# Side-chain changes in a nanobody directed at a WYL domain-containing protein

The target was a WYL domain-containing protein from Niabella soli.

Target sequence: MYNQFTKTHFGVSQNIDEKVYQIELEIDQVTGHYISLFFWHYDQRFELRKNKKFRMTFSCALNGELVGWVIQWMNNVRVVKPKALLTLVNKIHQECIDFNNHNPSLKHRTLFWKENAR

Starting nanobody, numbered sequentially along the chain: QVQLVESGGGLVQAGGSLRLSCAASGRGFSRRPMAWFRQAPGKEREFVAAVLPDGSTNYADSVKGRFTISRDNAKNTVFLQMNSLKPEDTAVYYCAARVVTEEDGYEVWENYWGQGTQVTVSS

The two are predicted to dock like this:
């Protein structure tokens, strides 16, 4: 499904807070060329750097759907900014590792979708 | 460079139809992703529809089934057929194109915008 970003929301999940963040991602050349074909955000910008990687920038509030959008590209996309987004991405990866390797010890799972549709 | 000129906007009653056109100039139209966005007063500019170079299309949920985007590569033109219009479709509609520019020795991919065309849907 093709999802669009705005400054205030990605998808329908509840935002983690009321802030709009400046987001910067580093993307490998092949993946970046593919991602750049789509209209994700009206102010999206891609720079093809001299190291042949793309730098993608846009503004967006943070929620679980945005994190899922970032993670879907696996190790082809790296969060450069903001730290809040990087923390969320790393948290989800670690929770998945913990779950896959042993019984989860969390009292609740992080649920980003469907719980409180906007 | 690319220039985009929208046309076809106007005043229409709810339930009516309009067809927007976007004439593009410059080279490489057939390889260029094209889209329509719209902006109502006091709101962010929002995605409406896109047509990619391979002909595939996608739509905002609010317009699916009512709007159709198409392109004519021979005429360098993108169209938006808008049917079953509602008052909430009232906005300035912008044609967008992906453009590549050079900046300090590297390439930048950004959306380039036309001047917009007003669509007003009265109840």
């Amino acid at each position: 499904m093709y999802n669009q970003f705005t400054k205030t929301h990605f998808g329908v999940s509840q935002n983690i807070d009321e802030k709009v963040y400046q987001i910067e991602l580093e993307i490998d050349q092949v993946t970046g060329h593919y991602i750049s074909l789509f209209f994700w955000h009206y102010d999206q910008r891609f720079e093809l750097r001299k190291n042949k990687k793309f730098r993608m920038t846009f503004s967006c509030a943070l929620n679980g759907e945005l994190v899922g959008w970032v993670i879907q590209w696996m190790n082809n996309v790296r969060v450069v900014k903001p730290k809040a987004l990087l923390t969320l991405v790393n948290k989800i990866h670690q929770e998945c590792i913990d779950f896959n390797n042993h019984n989860p010890s969390l009292k609740h799972r992080t649920l980003f979708w469907k719980e409180n549709a906007r | 460079q690319v220039q985009l000129v929208e046309s076809g906007g106007g005043l229409v009653q709810a339930g009516g139809s309009l067809r927007l056109s976007c004439a593009a100039s410059g080279r490489g139209f057939s390889r260029r992703p094209m889209a329509w966005f719209r902006q109502a007063p006091g709101k962010e500019r929002e995605f409406v529809a896109a047509v990619l170079p391979d002909g595939s299309t996608n739509y905002a949920d609010s317009v699916k089934g009512r709007f159709t985007i198409s392109r004519d590569n021979a005429k360098n033109t993108v169209f938006l057929q808008m049917n079953s219009l509602k008052p909430e479709d009232t906005a300035v509609y912008y044609c967008a194109a992906r453009v590549v520019t050079e900046e300090d020795g590297y390439e930048v991919w950004e959306n380039y915008w036309g001047q917009g065309t007003q669509v007003t849907v009265s109840s």

Nothing described here was measured; all structures and outcomes are predictions.

## CDR3 and the edge of the target strand

The first trial changed binder Pro33 to Ala in CDR1 and Glu107 to Leu in CDR3. Pro33 had rested against target Phe39, while Glu107 had touched target Leu48 and shared a main-chain hydrogen bond with it. Incorporating these changes was predicted to reduce affinity, and the starting design remained the incumbent, the best design so far. Both new residues kept the old contacts, although framework Glu44 lost a hydrogen bond to target Tyr42. The local contacts did not explain the loss.

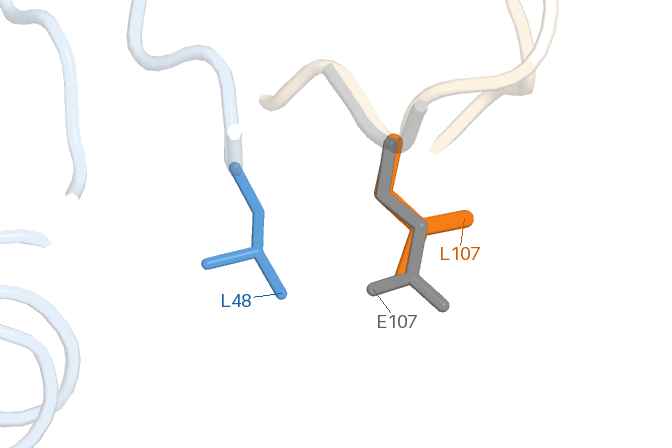
Binder Glu107 to Leu beside target Leu48, with the old side chain in gray, the new one in orange and the target in blue. Dashes in these pictures mark polar contacts in a single prediction; only those that persist from model to model count as bonds in the text.

The second trial changed Met34 to Leu in CDR1 and Trp109 to Lys in CDR3. Met34 had only grazed target Phe39, whereas Trp109 had lain against target Phe46, Leu48 and Phe54. After these changes, the predicted affinity was higher, and the variant became the incumbent. Leu34 remained marginal. Lys109 kept the position's main-chain bond to target Phe46 and added hydrogen bonds to His33 and Ser36 in the target helix. A flexible side chain with a polar tip may have suited this site, although Leu34 could also have contributed.

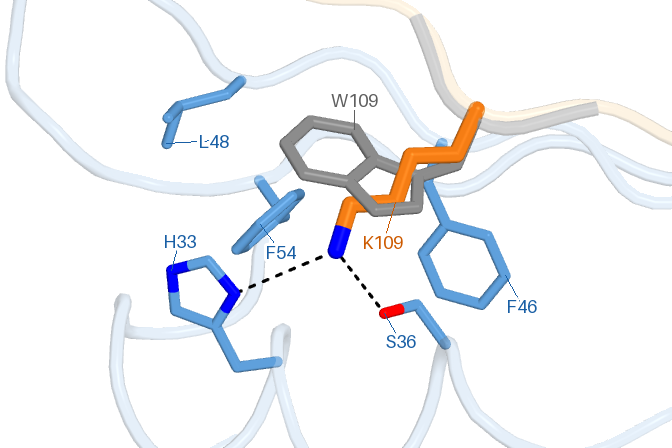
Binder Trp109 to Lys among target His33, Ser36, Phe46, Leu48 and Phe54.

The third trial changed Arg98 to Leu and Tyr106 to Ile, both in CDR3. Arg98 had bonded to the target backbone at Ser36 and Phe38 and touched Phe39; Tyr106 had met target Glu47, Arg49 and Lys50. In this binder, the pair strengthened predicted binding, and both changes were carried forward. Leu98 nestled against target Leu37, Phe38 and Phe39, while Ile106 touched only Glu47. Binder Asn111 gained a bond to the backbone of target His41, and Lys109 lost its bond to target His33. Matching leucine to a nonpolar patch was a plausible, though not isolated, source of the gain.

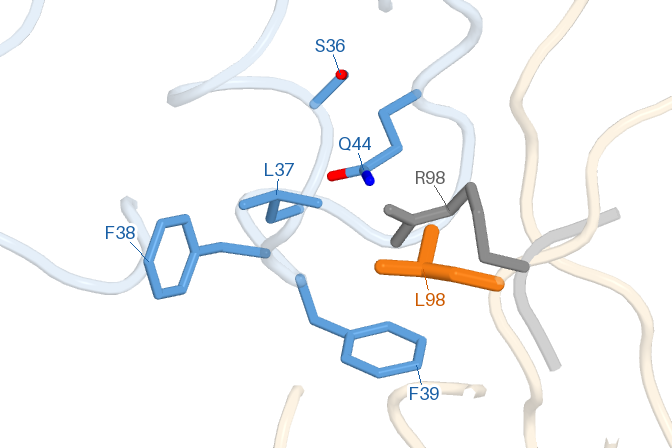
Binder Arg98 to Leu with target Ser36, Leu37, Phe38, Phe39 and Gln44.

The fourth trial changed Tyr59 to Trp in CDR2 and Ile106 to Arg in CDR3. Tyr59 had brushed target Gln4, and Ile106 had contacted target Glu47. This combination was predicted to weaken affinity greatly and was set aside. Trp59 made no lasting contact. Arg106 formed a salt bridge with target Glu47 but also approached target Arg49, so repulsion between like charges may have outweighed the new attraction.

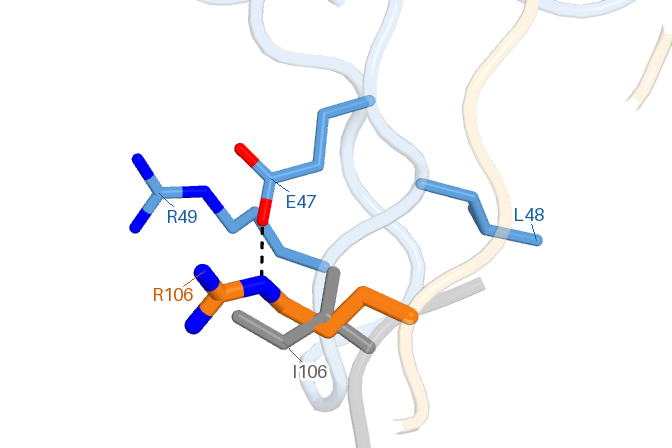
Binder Ile106 to Arg near target Glu47, Leu48 and Arg49.

## The surfaces around target Phe39 and Ser36

The fifth trial changed Ala35 to Gln in CDR1 and Tyr59 to Arg in CDR2. Ala35 had sat against target Phe39, while Tyr59 had scarcely reached target Gln4. Assessed against the target, the variant showed a large loss in predicted affinity and was not kept. It could not be placed reliably, so its contacts were unknown. Glutamine may have been too large and polar for the space beside Phe39.

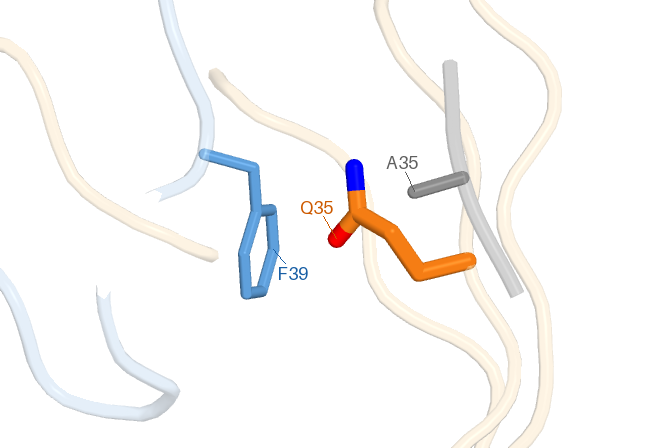
Binder Ala35 to Gln beside target Phe39.

The sixth trial changed Arg31 to Thr in CDR1 and Leu52 to Tyr in CDR2. Arg31 had made no consistent contact, and Leu52 had touched target Phe38. This set of changes outperformed the incumbent in the predictions and replaced it. Tyr52 lay against both target Phe38 and Phe39 and hydrogen-bonded to the Phe39 backbone, while binder Asn58 gained a bond to target Thr8. Because Thr31 also lacked a steady contact, the likelier contributor was tyrosine, which offers both an aromatic face and a hydroxyl group.

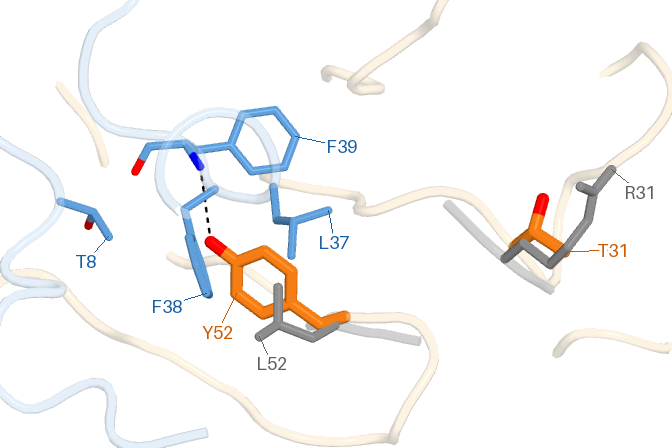
Binder Leu52 to Tyr and Arg31 to Thr, with target Thr8, Leu37, Phe38 and Phe39.

The seventh trial returned binder Leu98 to Arg and Lys109 to Trp. Leu98 had covered target Leu37, Phe38 and Phe39, and Lys109 had bonded to target Ser36 and the main chain of Phe46. Incorporating the two reversions was expected to reduce affinity, so the incumbent stood. Arg98 exchanged nonpolar contact for bonds to the target backbone, and Trp109 touched target Ser36, Phe46 and Phe54 without bonding to the serine. The bonds from binder Asn58 to target Thr8 and binder Asn111 to target His41 also disappeared. Arginine's new bonds perhaps failed to repay the cost of drawing its charge out of water.

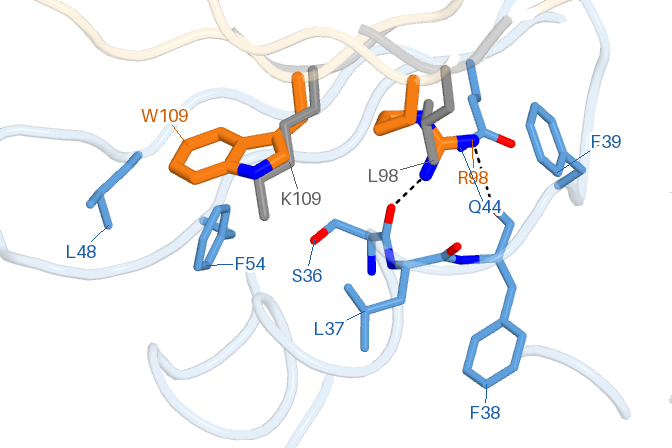
Binder Lys109 to Trp and Leu98 to Arg, with target residues including Ser36, Leu37, Phe38, Phe39 and Phe54.

The eighth trial changed binder Leu98 to Arg and Ile106 to Tyr, replacing the side chains that had met target Leu37 to Phe39 and target Glu47, respectively. After these changes, the computed affinity was lower, and neither was retained. Arg98 bonded to the backbone of target Ser36 and touched only Phe39 within the patch, while Tyr106 leaned on target Arg49 and Lys50. This reversed the third trial in a newer background and supported the same inference, again without separating the two positions.

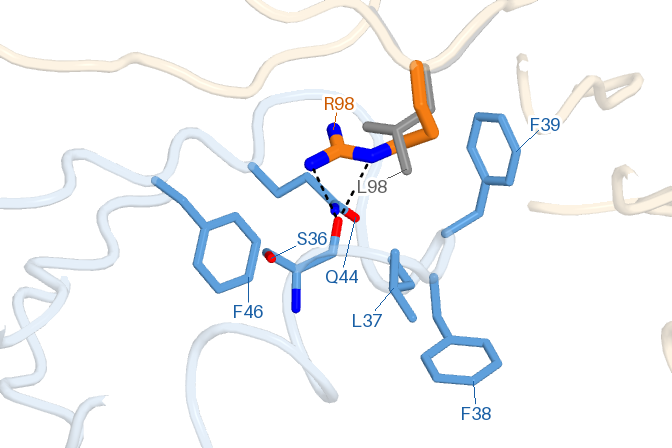
Binder Leu98 to Arg with target Ser36, Leu37, Phe38, Phe39, Gln44 and Phe46.

The ninth trial changed Ala50 to Leu in CDR2 and Ile106 to Phe in CDR3. Ala50 had adjoined target Phe39, and Ile106 had rested on target Glu47. In this binder, the pair sharply reduced predicted binding and was discarded. No dependable model of the complex emerged. As at binder position 35, a larger side chain may have crowded Phe39, although an effect of Phe106 could not be excluded.

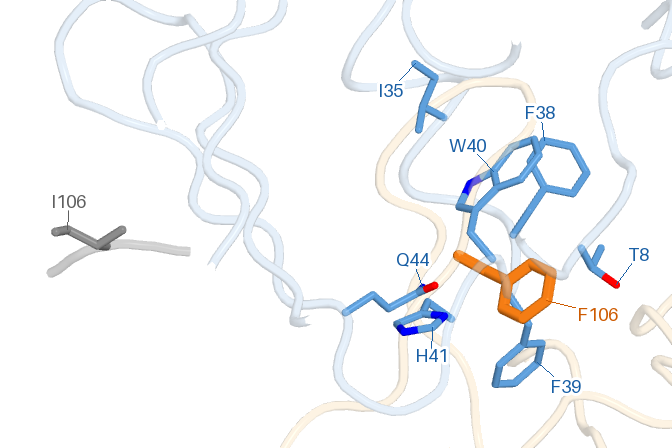
Binder Ile106 to Phe, with the variant laid onto the earlier design's pose and target residues including Phe38, Phe39, Trp40 and His41.

## CDR3 along the target loop and strand

The tenth trial changed binder Lys109 to Phe and Asn111 to Phe. Lys109 had engaged target Ser36 and Phe46; Asn111 had touched target Phe39 and Gln44 and bonded to the loop backbone at His41 and Tyr42. The two phenylalanines were predicted to weaken affinity substantially, and the incumbent was retained. Phe109 met target Ser36, Phe46 and Phe54, and Phe111 met target Phe39, Tyr42 and Gln44. Neither ring could supply the former side-chain hydrogen bonds, which probably mattered more than the added nonpolar surface.

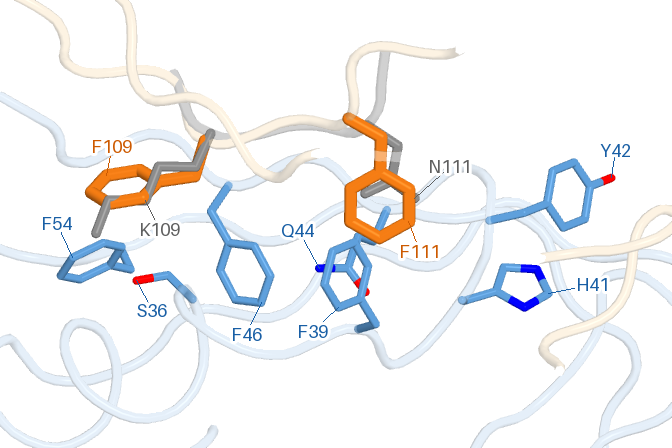
Binder Lys109 to Phe and Asn111 to Phe, with target Ser36, Phe39, His41, Tyr42, Gln44, Phe46 and Phe54.

The eleventh trial changed binder Leu34 to Pro and Glu107 to Asp. Leu34 had lain at the fringe of target Phe39, and Glu107 had paired its backbone with target Leu48. Modelled against the target, the variant suffered a large loss in affinity and was dropped. Its binding arrangement was uncertain. Proline, which restricts the backbone and lacks an amide hydrogen, may have disturbed the nanobody fold, though the shorter Asp107 might also have mattered.

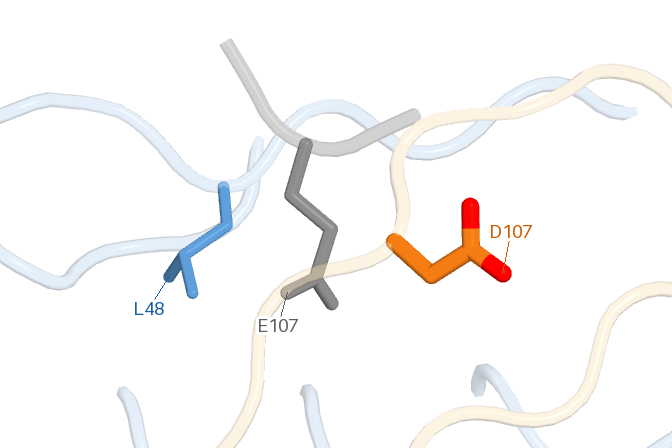
Binder Glu107 to Asp beside target Leu48, with the variant laid onto the earlier design's pose.

The twelfth trial changed Ala96 to Gly and Val108 to Leu in CDR3. Ala96 had touched target Phe39, and Val108 had lain along target Arg45. This pair underperformed the incumbent in the predictions and was not adopted. Gly96 hardly reached Phe39, while Leu108 met both target Arg45 and Glu47. Binder Glu103 lost its salt bridge to target Arg45, and binder Leu98 lost contact with target Phe38. These losses may have outweighed the longer reach of Leu108.

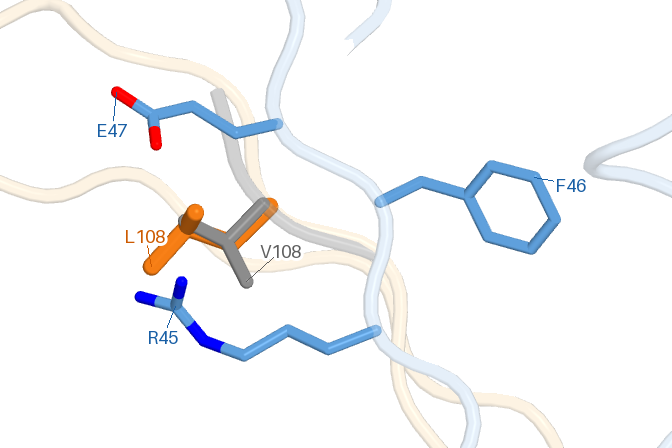
Binder Val108 to Leu with target Arg45, Phe46 and Glu47.

## CDR2 and CDR3 on the target's aromatic loop

The thirteenth trial changed binder Tyr52 to Met and Leu98 to Tyr. Both old residues had contacted target Phe38 and Phe39, with Tyr52 also bonding to the backbone. Incorporating these changes was predicted to reduce affinity severely, leaving the incumbent in place. The new contacts could not be established. Methionine lacked the ring and hydroxyl of Tyr52, and Tyr98 may have been too bulky for its site.

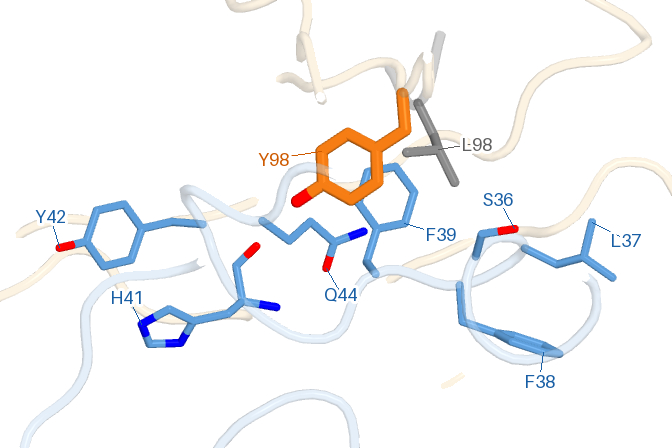
Binder Leu98 to Tyr, laid onto the earlier design's pose, with target residues including Leu37, Phe38 and Phe39.

The fourteenth trial changed Glu103 to Ala and Asn111 to Lys in CDR3. Glu103 had formed a salt bridge with target Arg45, and Asn111 had bonded to the backbone of target His41 and Tyr42. After these changes, the expected affinity was far lower, and neither was kept. The model found no trustworthy placement. Losing the charge pair, the close fit of the short amide, or both could have been responsible.

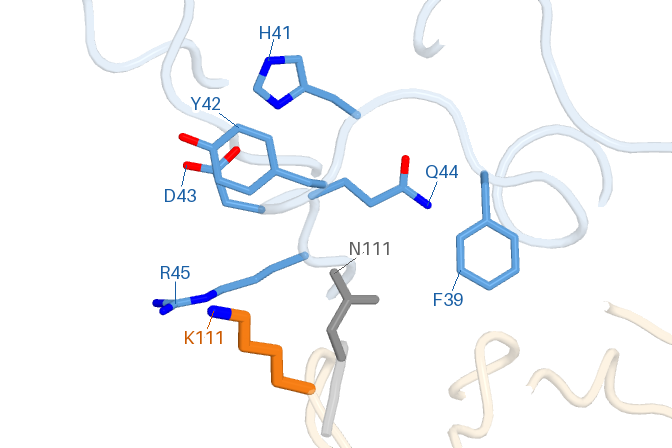
Binder Asn111 to Lys with target Phe39 and the stretch from His41 to Arg45.

The fifteenth trial changed binder Leu98 to His and Lys109 to Met. Leu98 had occupied the target's Leu37 to Phe39 patch, and Lys109 had bonded to target Ser36. In this binder, the changes reduced modelled binding and were not carried forward. The nanobody shifted on the target. His98 still touched the whole patch and added bonds to its backbone, while Met109 met target Phe46, Glu47 and Phe54 but left Ser36. The missing serine bond and the greater polarity at position 98 were both plausible costs.

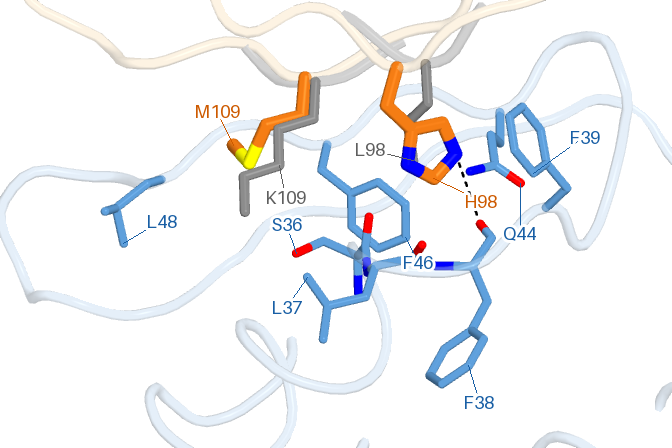
Binder Lys109 to Met and Leu98 to His, with target residues including Ser36, Leu37, Phe38, Phe39 and Phe46.

The sixteenth trial changed binder Tyr52 to Leu and Asn111 to Thr. Both had hydrogen-bonded to the target loop backbone, Tyr52 at Phe39 and Asn111 at His41 and Tyr42. This combination was computed to weaken affinity greatly, and the incumbent stayed. No reliable complex was obtained. Leucine had been compatible with the earlier interface, so the severity pointed tentatively to threonine, whose shorter, branched side chain might not reproduce the amide's bonds.

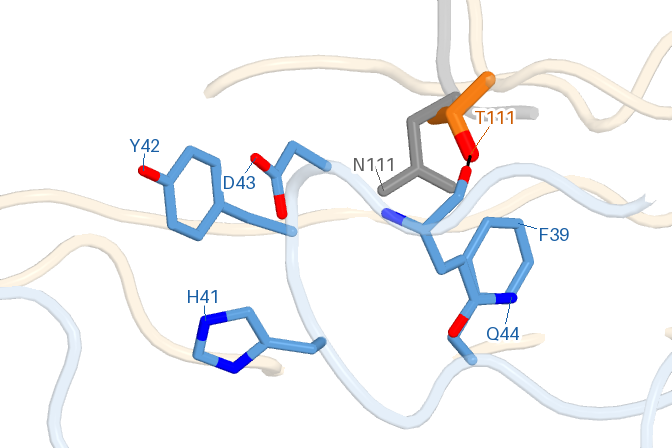
Binder Asn111 to Thr with target Phe39, His41, Tyr42, Asp43 and Gln44.

The seventeenth trial changed binder Tyr52 to Trp and Asn111 to Arg, replacing two residues that had touched target Phe39 and bonded to the loop backbone. Evaluated against the target, the variant showed a large predicted loss in affinity and was rejected. Its position on the target was unresolved. Both larger side chains can form hydrogen bonds, which suggested that size and geometry also mattered at one or both sites.

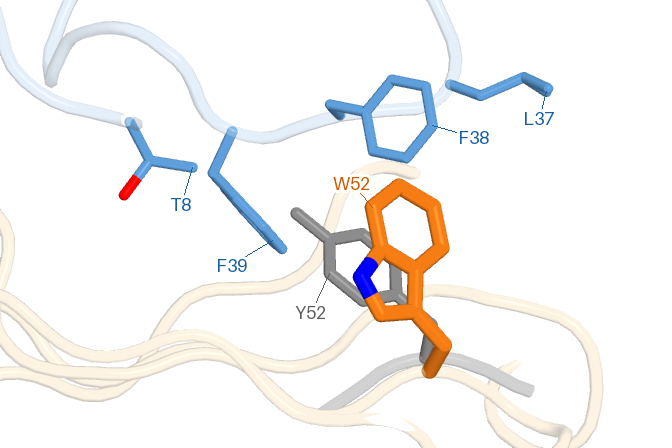
Binder Tyr52 to Trp, laid onto the earlier design's pose, with target Thr8, Leu37, Phe38 and Phe39.

## The interface as a whole

The best design was the incumbent established in the sixth trial, carrying Arg31 to Thr, Met34 to Leu, Leu52 to Tyr, Arg98 to Leu, Tyr106 to Ile and Trp109 to Lys. It was predicted to be far better than the starting nanobody, and its interface was modelled with confidence.

Final sequence: QVQLVESGGGLVQAGGSLRLSCAASGRGFSTRPLAWFRQAPGKEREFVAAVYPDGSTNYADSVKGRFTISRDNAKNTVFLQMNSLKPEDTAVYYCAALVVTEEDGIEVKENYWGQGTQVTVSS

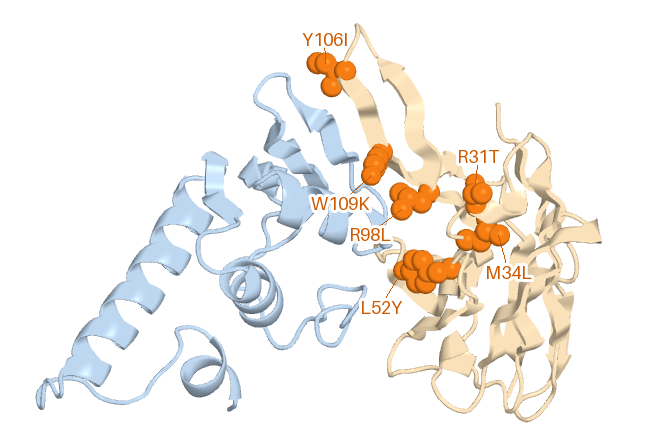
The whole final complex, with the target in pale blue, the binder in pale orange and the side chains that differ from the start as orange spheres.

Because all changes came in pairs, preferences at single positions remained inferences. The predictions favored a binder that enclosed target Phe39 with small alanines at positions 35, 50 and 96, an aliphatic leucine at 98 and a tyrosine at 52 able to bond to the loop backbone. Framework Phe37, Phe47 and Trp113, which were never varied, added aromatic contacts around target Phe39 and Tyr42.

Along CDR3, the favored design had a compact isoleucine at 106, main-chain pairing from 107 and 109 to the target strand, and acidic residues at 103 and 110 facing target Arg45. Binder Lys109 reached target Ser36, and the short amide of Asn111 bonded to the target backbone at His41 and Tyr42. The predictions disfavored variants with added bulk at 35 or 50, proline at 34, charged or aromatic side chains at 98 or 106, or nonpolar ones at 109, and every variant that replaced Tyr52 or Asn111 fared far worse.